# Side-chain replacements in a minibinder against an Arthrobacter protein

The target is a DUF7793 domain-containing protein from Arthrobacter.

Target sequence: MSDQFTAHRTDHVLYLHWARGAEITLPLAVEAARILEGLAGGEILPLIVVMGGIDGVAIRARMGMNAYRGFARVALVGDGPVDEVLAGFAHASATSTHYFTSESQALAWIRDSGDDSEESAA

Starting minibinder: DDPFVAVLMQFESGEISAEEALRRLREMRPYYRRKFAGSSPEDLRRLDKFIDDLEDFVREVAAQ

Every structure and binding effect described here is computed rather than measured.

## F57L

The starting design is our first template, the best design so far. In its third helix, F57 rests against target I59, R60 and M63. Does leucine here hold the target more firmly?

No, the predicted grip is weaker, and the mutant cannot be placed reliably. Leucine is also hydrophobic, but probably covers this patch less well than the broad ring.

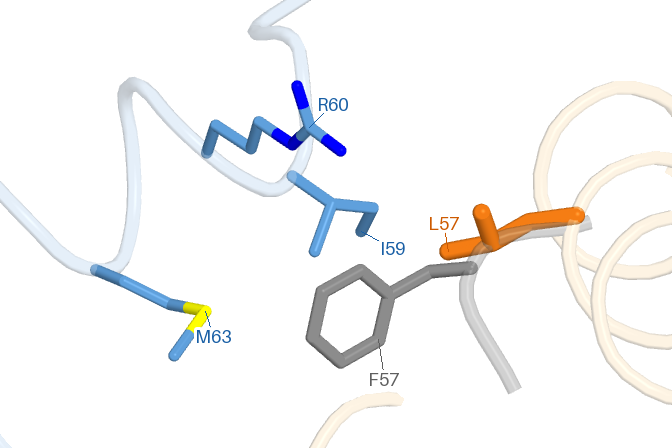
F57L beside target I59, R60 and M63, with the old side chain gray, the new one orange and target residues blue. Each close-up shows one of several predicted models, with close polar atoms joined by dashes; the text counts only contacts that most of the models share.

## F36Y and D43W

Binder F36, in helix 2, covers target P81, V82 and V85, while binder D43, in helix 3, meets V82. Should this mutant keep, gain or lose binding?

It is expected to lose a great deal, and its position is uncertain. Tryptophan may crowd the site, though either replacement could be responsible.

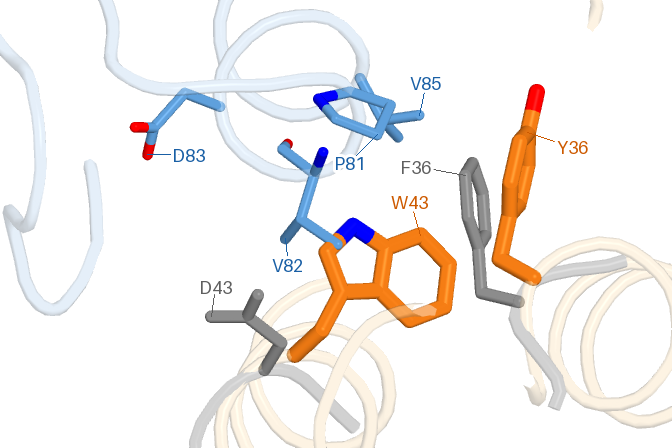
D43W and F36Y laid onto the template's pose, near target P81, V82, D83 and V85.

## D2L and K49Y

The binder's loop residue D2 touches target G88, and its helix 3 residue K49 forms a salt bridge with target E23 and lies against D55. Are these replacements bad news for binding?

Yes, predicted binding falls. L2 adds target V85, but Y49 finds no lasting partner. Binder F4 and V5 pick up target G88 and H91 respectively, while binder V5, L8 and F50 leave target F89. The gains apparently cannot repay the lost salt bridge and packing.

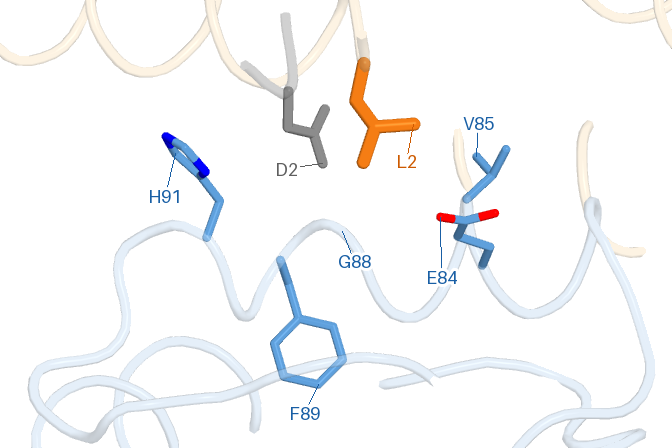
D2L near target V85, G88, F89 and H91.

## E12F and F57I

Binder E12, in helix 1, leans on target M63, part of the patch that binder F57 covers. How do these replacements affect recognition?

Modelled recognition suffers, and no dependable arrangement emerges. Losing the ring at 57 is a plausible cause, given F57L, but E12F may contribute.

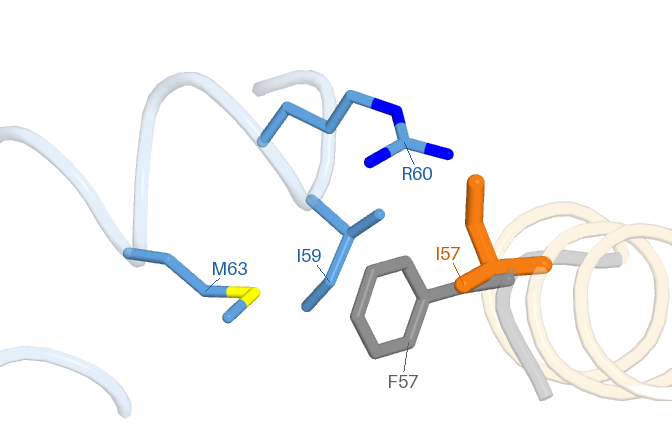
F57I beside target I59, R60 and M63.

## D43G and F50E

In the binder's third helix, D43 meets target V82, and F50 nestles among target R62, V85, L86 and F89. Does this mutant grip more firmly than the template?

No, it is predicted to grip far less firmly, with no trustworthy placement. Burying a charge in a largely hydrophobic patch is probably costly, and glycine may also loosen the helix.

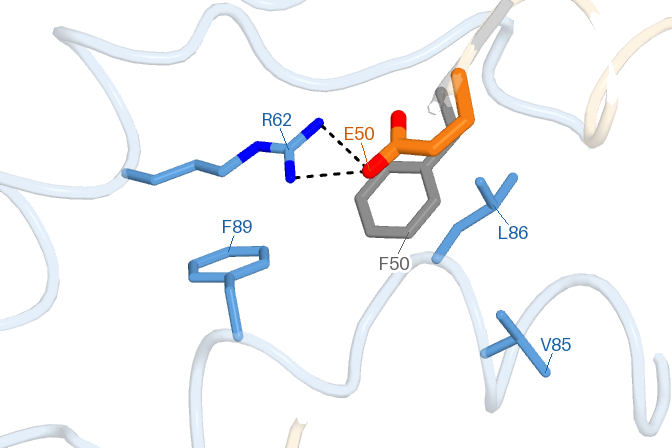
F50E among target R62, V85, L86 and F89.

## S39M and R45H

The binder's loop residue S39 grazes target V82, and its helix 3 residue R45 forms a salt bridge with target D55. Is binding likely to be kept, gained or lost?

The prediction is a loss. M39 settles against target P81 and V82, and V82 trades binder F36 for binder R46. H45 has no stable partner, so the missing salt bridge may outweigh the added packing.

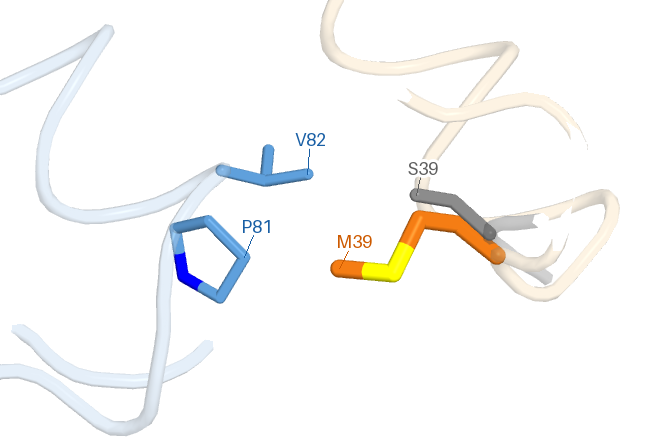
S39M beside target P81 and V82.

## F36Y and L47R

Binder F36 covers target P81, V82 and V85, and binder L47, in helix 3, just brushes the last two. Does this pair spell trouble?

Yes, predicted binding drops sharply, and the complex is poorly defined. Arginine may bring charge into a hydrophobic region or disturb the binder's own core.

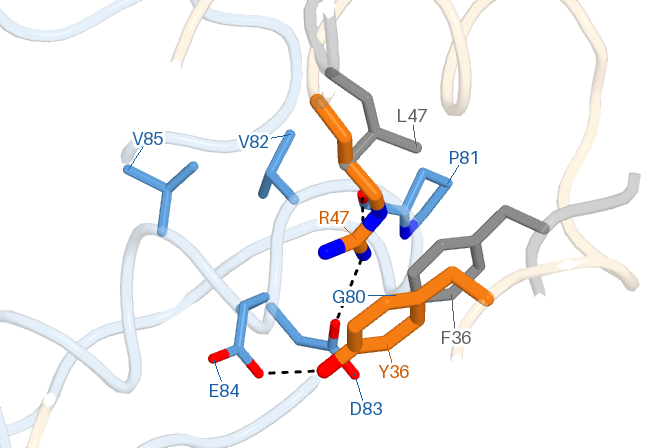
F36Y and L47R near the target stretch from G80 to V85.

## D2P

Binder D2 touches target G88 from just ahead of helix 1. What does proline here do to recognition?

Predicted recognition is essentially unchanged, so the template stays. P2 retains target G88 and adds H91; binder F4 also reaches G88, while binder V5 leaves target F89. These shifts may simply cancel.

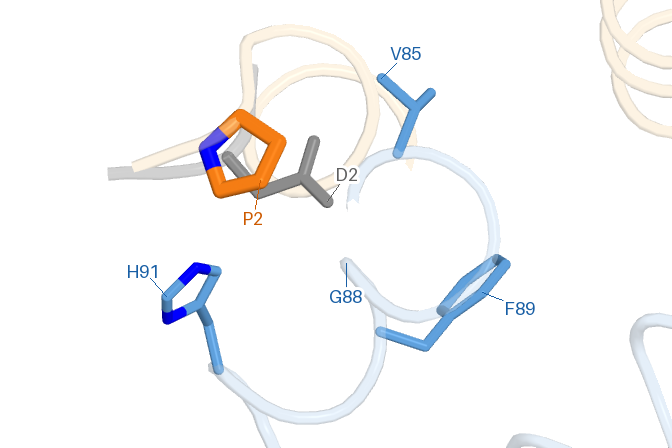
D2P near target V85, G88, F89 and H91.

## R45V and F57L

Binder R45 pairs with target D55, and binder F57 covers target I59, R60 and M63. Do two aliphatic replacements make for a firmer hold?

No, the computed hold is looser. V45 loses the salt bridge, and L57 only skims I59 and R60. Binder L8 reaches target I59 and binder E12 pairs with target R60, but binder L8, F50 and L54 all leave target F89. Both new side chains seem too short for their predecessors' jobs.

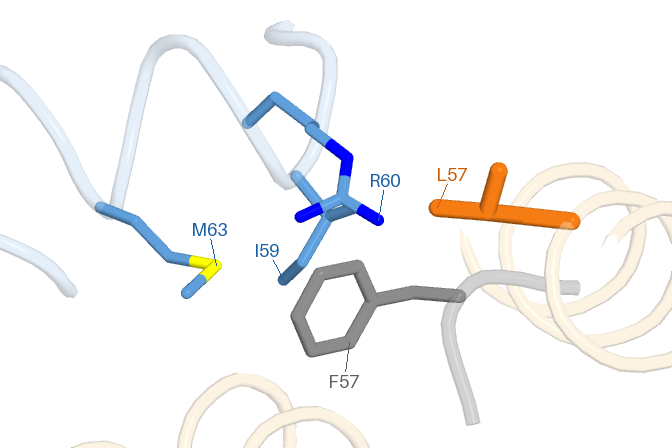
F57L next to target I59, R60 and M63.

## S13G

Binder S13, in helix 1, makes no consistent contact with the target. Will glycine keep, gain or lose binding?

It is expected to keep it, and the template is unchanged. G13 is equally uninvolved, suggesting that this position matters little to the interface.

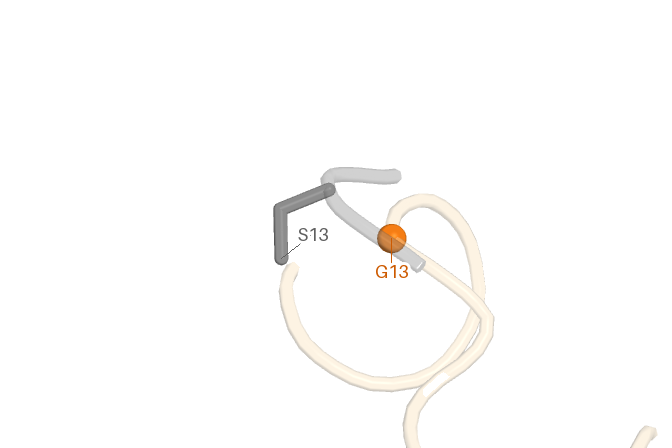
S13G, with no target residue close enough to be drawn.

## R45N and Q64E

Binder R45 bridges to target D55, while the binder's terminal Q64 lightly brushes target R60. Are these replacements bad news?

Yes, modelled binding weakens. E64 forms a salt bridge with R60, but N45 lets go of D55. A bridge at a mobile chain end may be worth less than one from a helix.

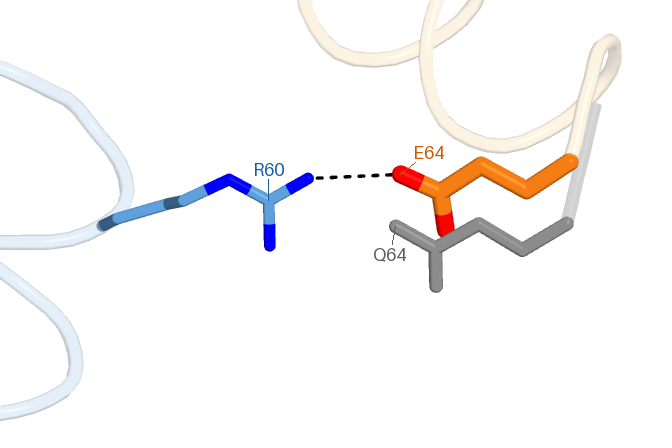
Q64E beside target R60.

## F36Y

Binder F36, lying against target P81, V82 and V85, now changes alone. How does an added hydroxyl affect recognition?

Recognition looks much the same in the prediction, and the template keeps F36. Y36 touches the same residues, so either ring seems to fit. This points to D43W and L47R as the likelier causes of the large losses in their mutants.

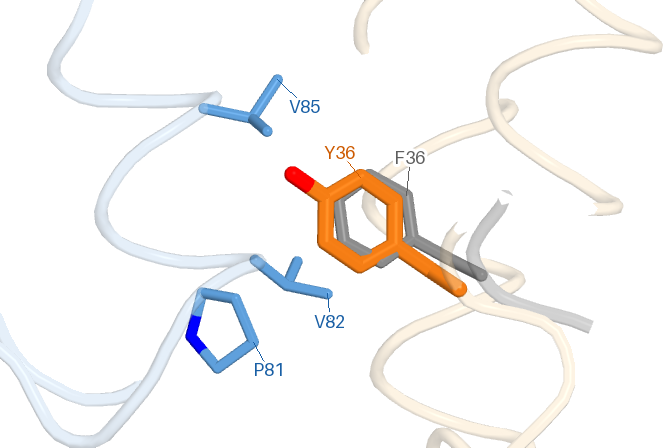
F36Y against target P81, V82 and V85.

## M9Y and E27G

Neither binder M9, in helix 1, nor binder E27, in helix 2, engages the target consistently. Does replacing them leave it more firmly bound?

Yes, the predicted hold is firmer, and this mutant becomes the template. Y9 hydrogen-bonds to target N66 and rests on A92, while G27 stays uninvolved. Binder L8 gains target M63, though binder F50 loses target V85 and binder L54 loses target F89. Tyrosine's ring and polar tip offer a likely explanation, but neither replacement is tested alone.

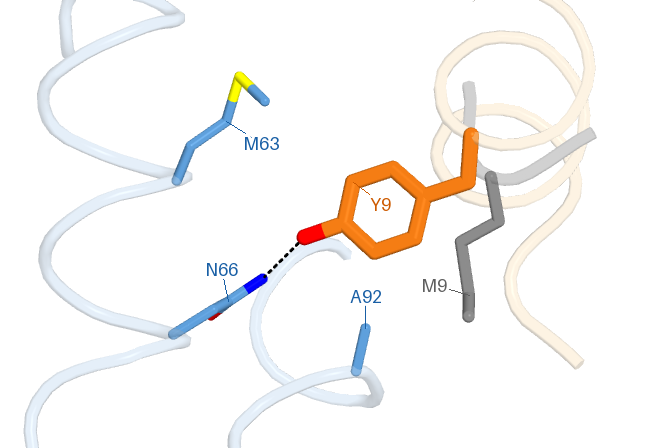
M9Y near target M63, N66 and A92.

## V5A

In the new template's first helix, V5 sits against target F89 and A92. Should alanine keep, gain or lose binding?

It is expected to gain a great deal, and V5A joins the template. A5 still touches target F89, which binder D2 and Y9 now reach too. The smaller side chain may let its neighbours settle closer, and alanine also favors a helix more than valine does.

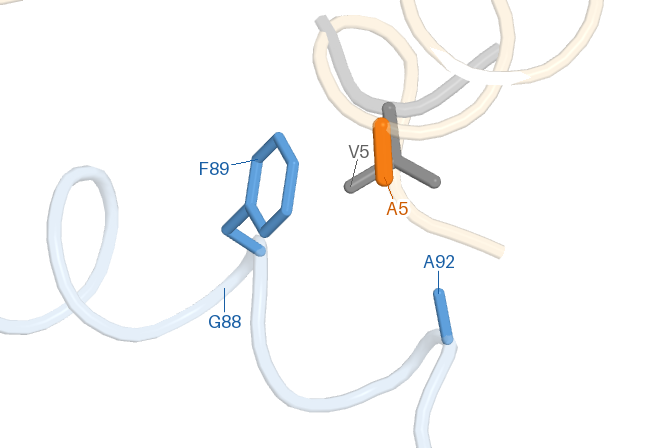
V5A beside target G88, F89 and A92.

## L8K and L54P

Binder L8, in helix 1, contacts target I59, M63 and F89, and binder L54, in helix 3, shares I59. Is this pair bad news for binding?

Yes, the predicted loss is large, and the mutant has no convincing placement. Lysine would bury a charge and proline probably distorts the helix, so either could be to blame.

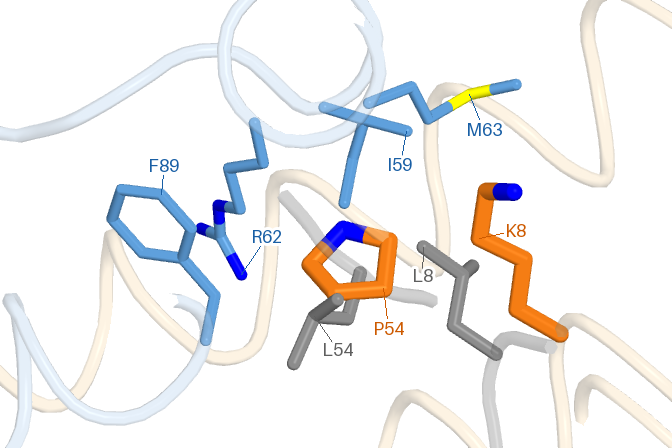
L8K and L54P near target I59, R62, M63 and F89.

## Y9E and K49R

Binder Y9 lies against target M63, F89 and A92 and hydrogen-bonds to N66. Binder K49 pairs with target E23 and touches D55. What happens to recognition when both change?

Predicted recognition suffers badly. R49 preserves the E23 bridge, but E9 merely grazes A92. Binder L8 also leaves target I59, and binder R45 loses its bridge to target D55. Removing the tyrosine is probably the larger cost, since K49R conserves the charge.

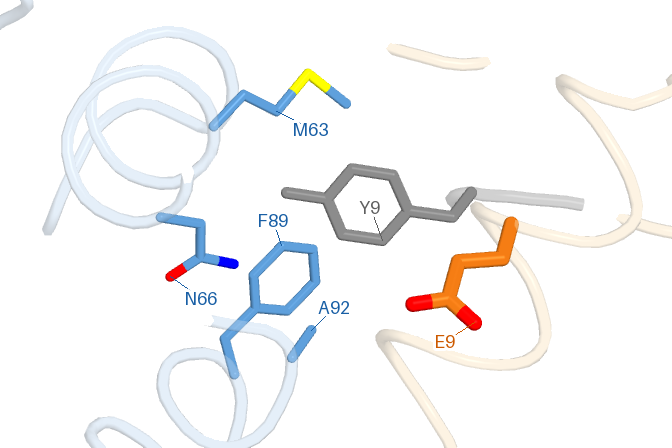
Y9E near target M63, N66, F89 and A92.

## Y9M and K49S

Again, binder Y9 starts among target M63, N66, F89 and A92, and binder K49 beside target E23 and D55. Do methionine and serine hold the target more firmly?

No, less firmly according to the prediction, so the template stands. M9 only brushes A92, and S49 loses its partners. Binder L8 and R46 also leave target I59 and G53 respectively. Both the missing tyrosine and the missing salt bridge may contribute.

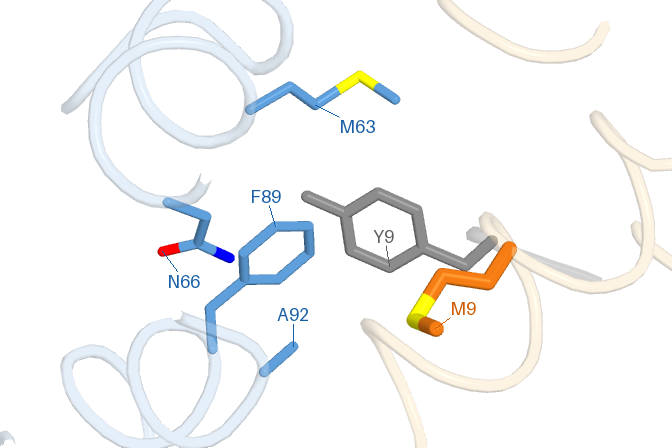
Y9M near target M63, N66, F89 and A92.

## What this target wants from a binder

The best design carries V5A, M9Y and E27G, and is predicted to bind far better than the start.

Final sequence: DDPFAAVLYQFESGEISAEEALRRLRGMRPYYRRKFAGSSPEDLRRLDKFIDDLEDFVREVAAQ

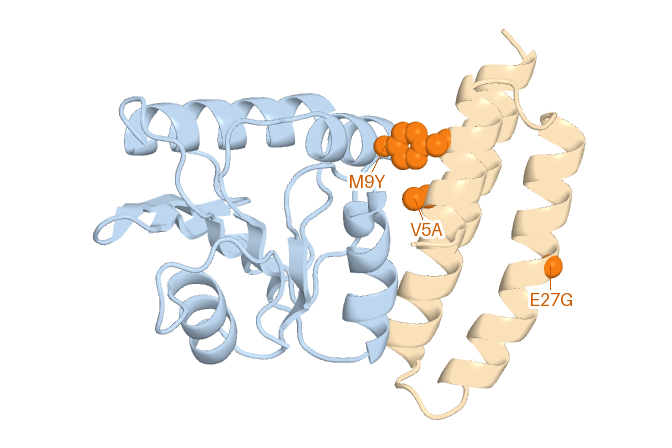
The final complex, with the target pale blue, the binder pale orange and the side chains that differ from the start as orange spheres.

The predictions favor a hydrophobic binder face with charged edges. On helix 1, they favor a small residue at 5 against target F89, leucine at 8 against target I59, M63 and F89, and tyrosine at 9 reaching target N66. Aromatic rings supply much of the remaining packing: phenylalanine or tyrosine at 36 over target P81, V82 and V85, phenylalanine at 50 against target R62 and L86, and phenylalanine at 57 over target I59, R60 and M63. Long, positive side chains at binder 45, 46 and 49 pair with target D55, D83 and E23 respectively, although 46 is never varied.

Proline at binder 2 and glycine at 13 appear tolerated, whereas leucine at 57 weakens predicted binding. With less certainty, because these replacements come in pairs, the predictions argue against charge at binder 8, 9, 47 or 50, tryptophan at 43, proline within helix 3, and giving up the salt bridges at 45 or 49 for contacts at the periphery.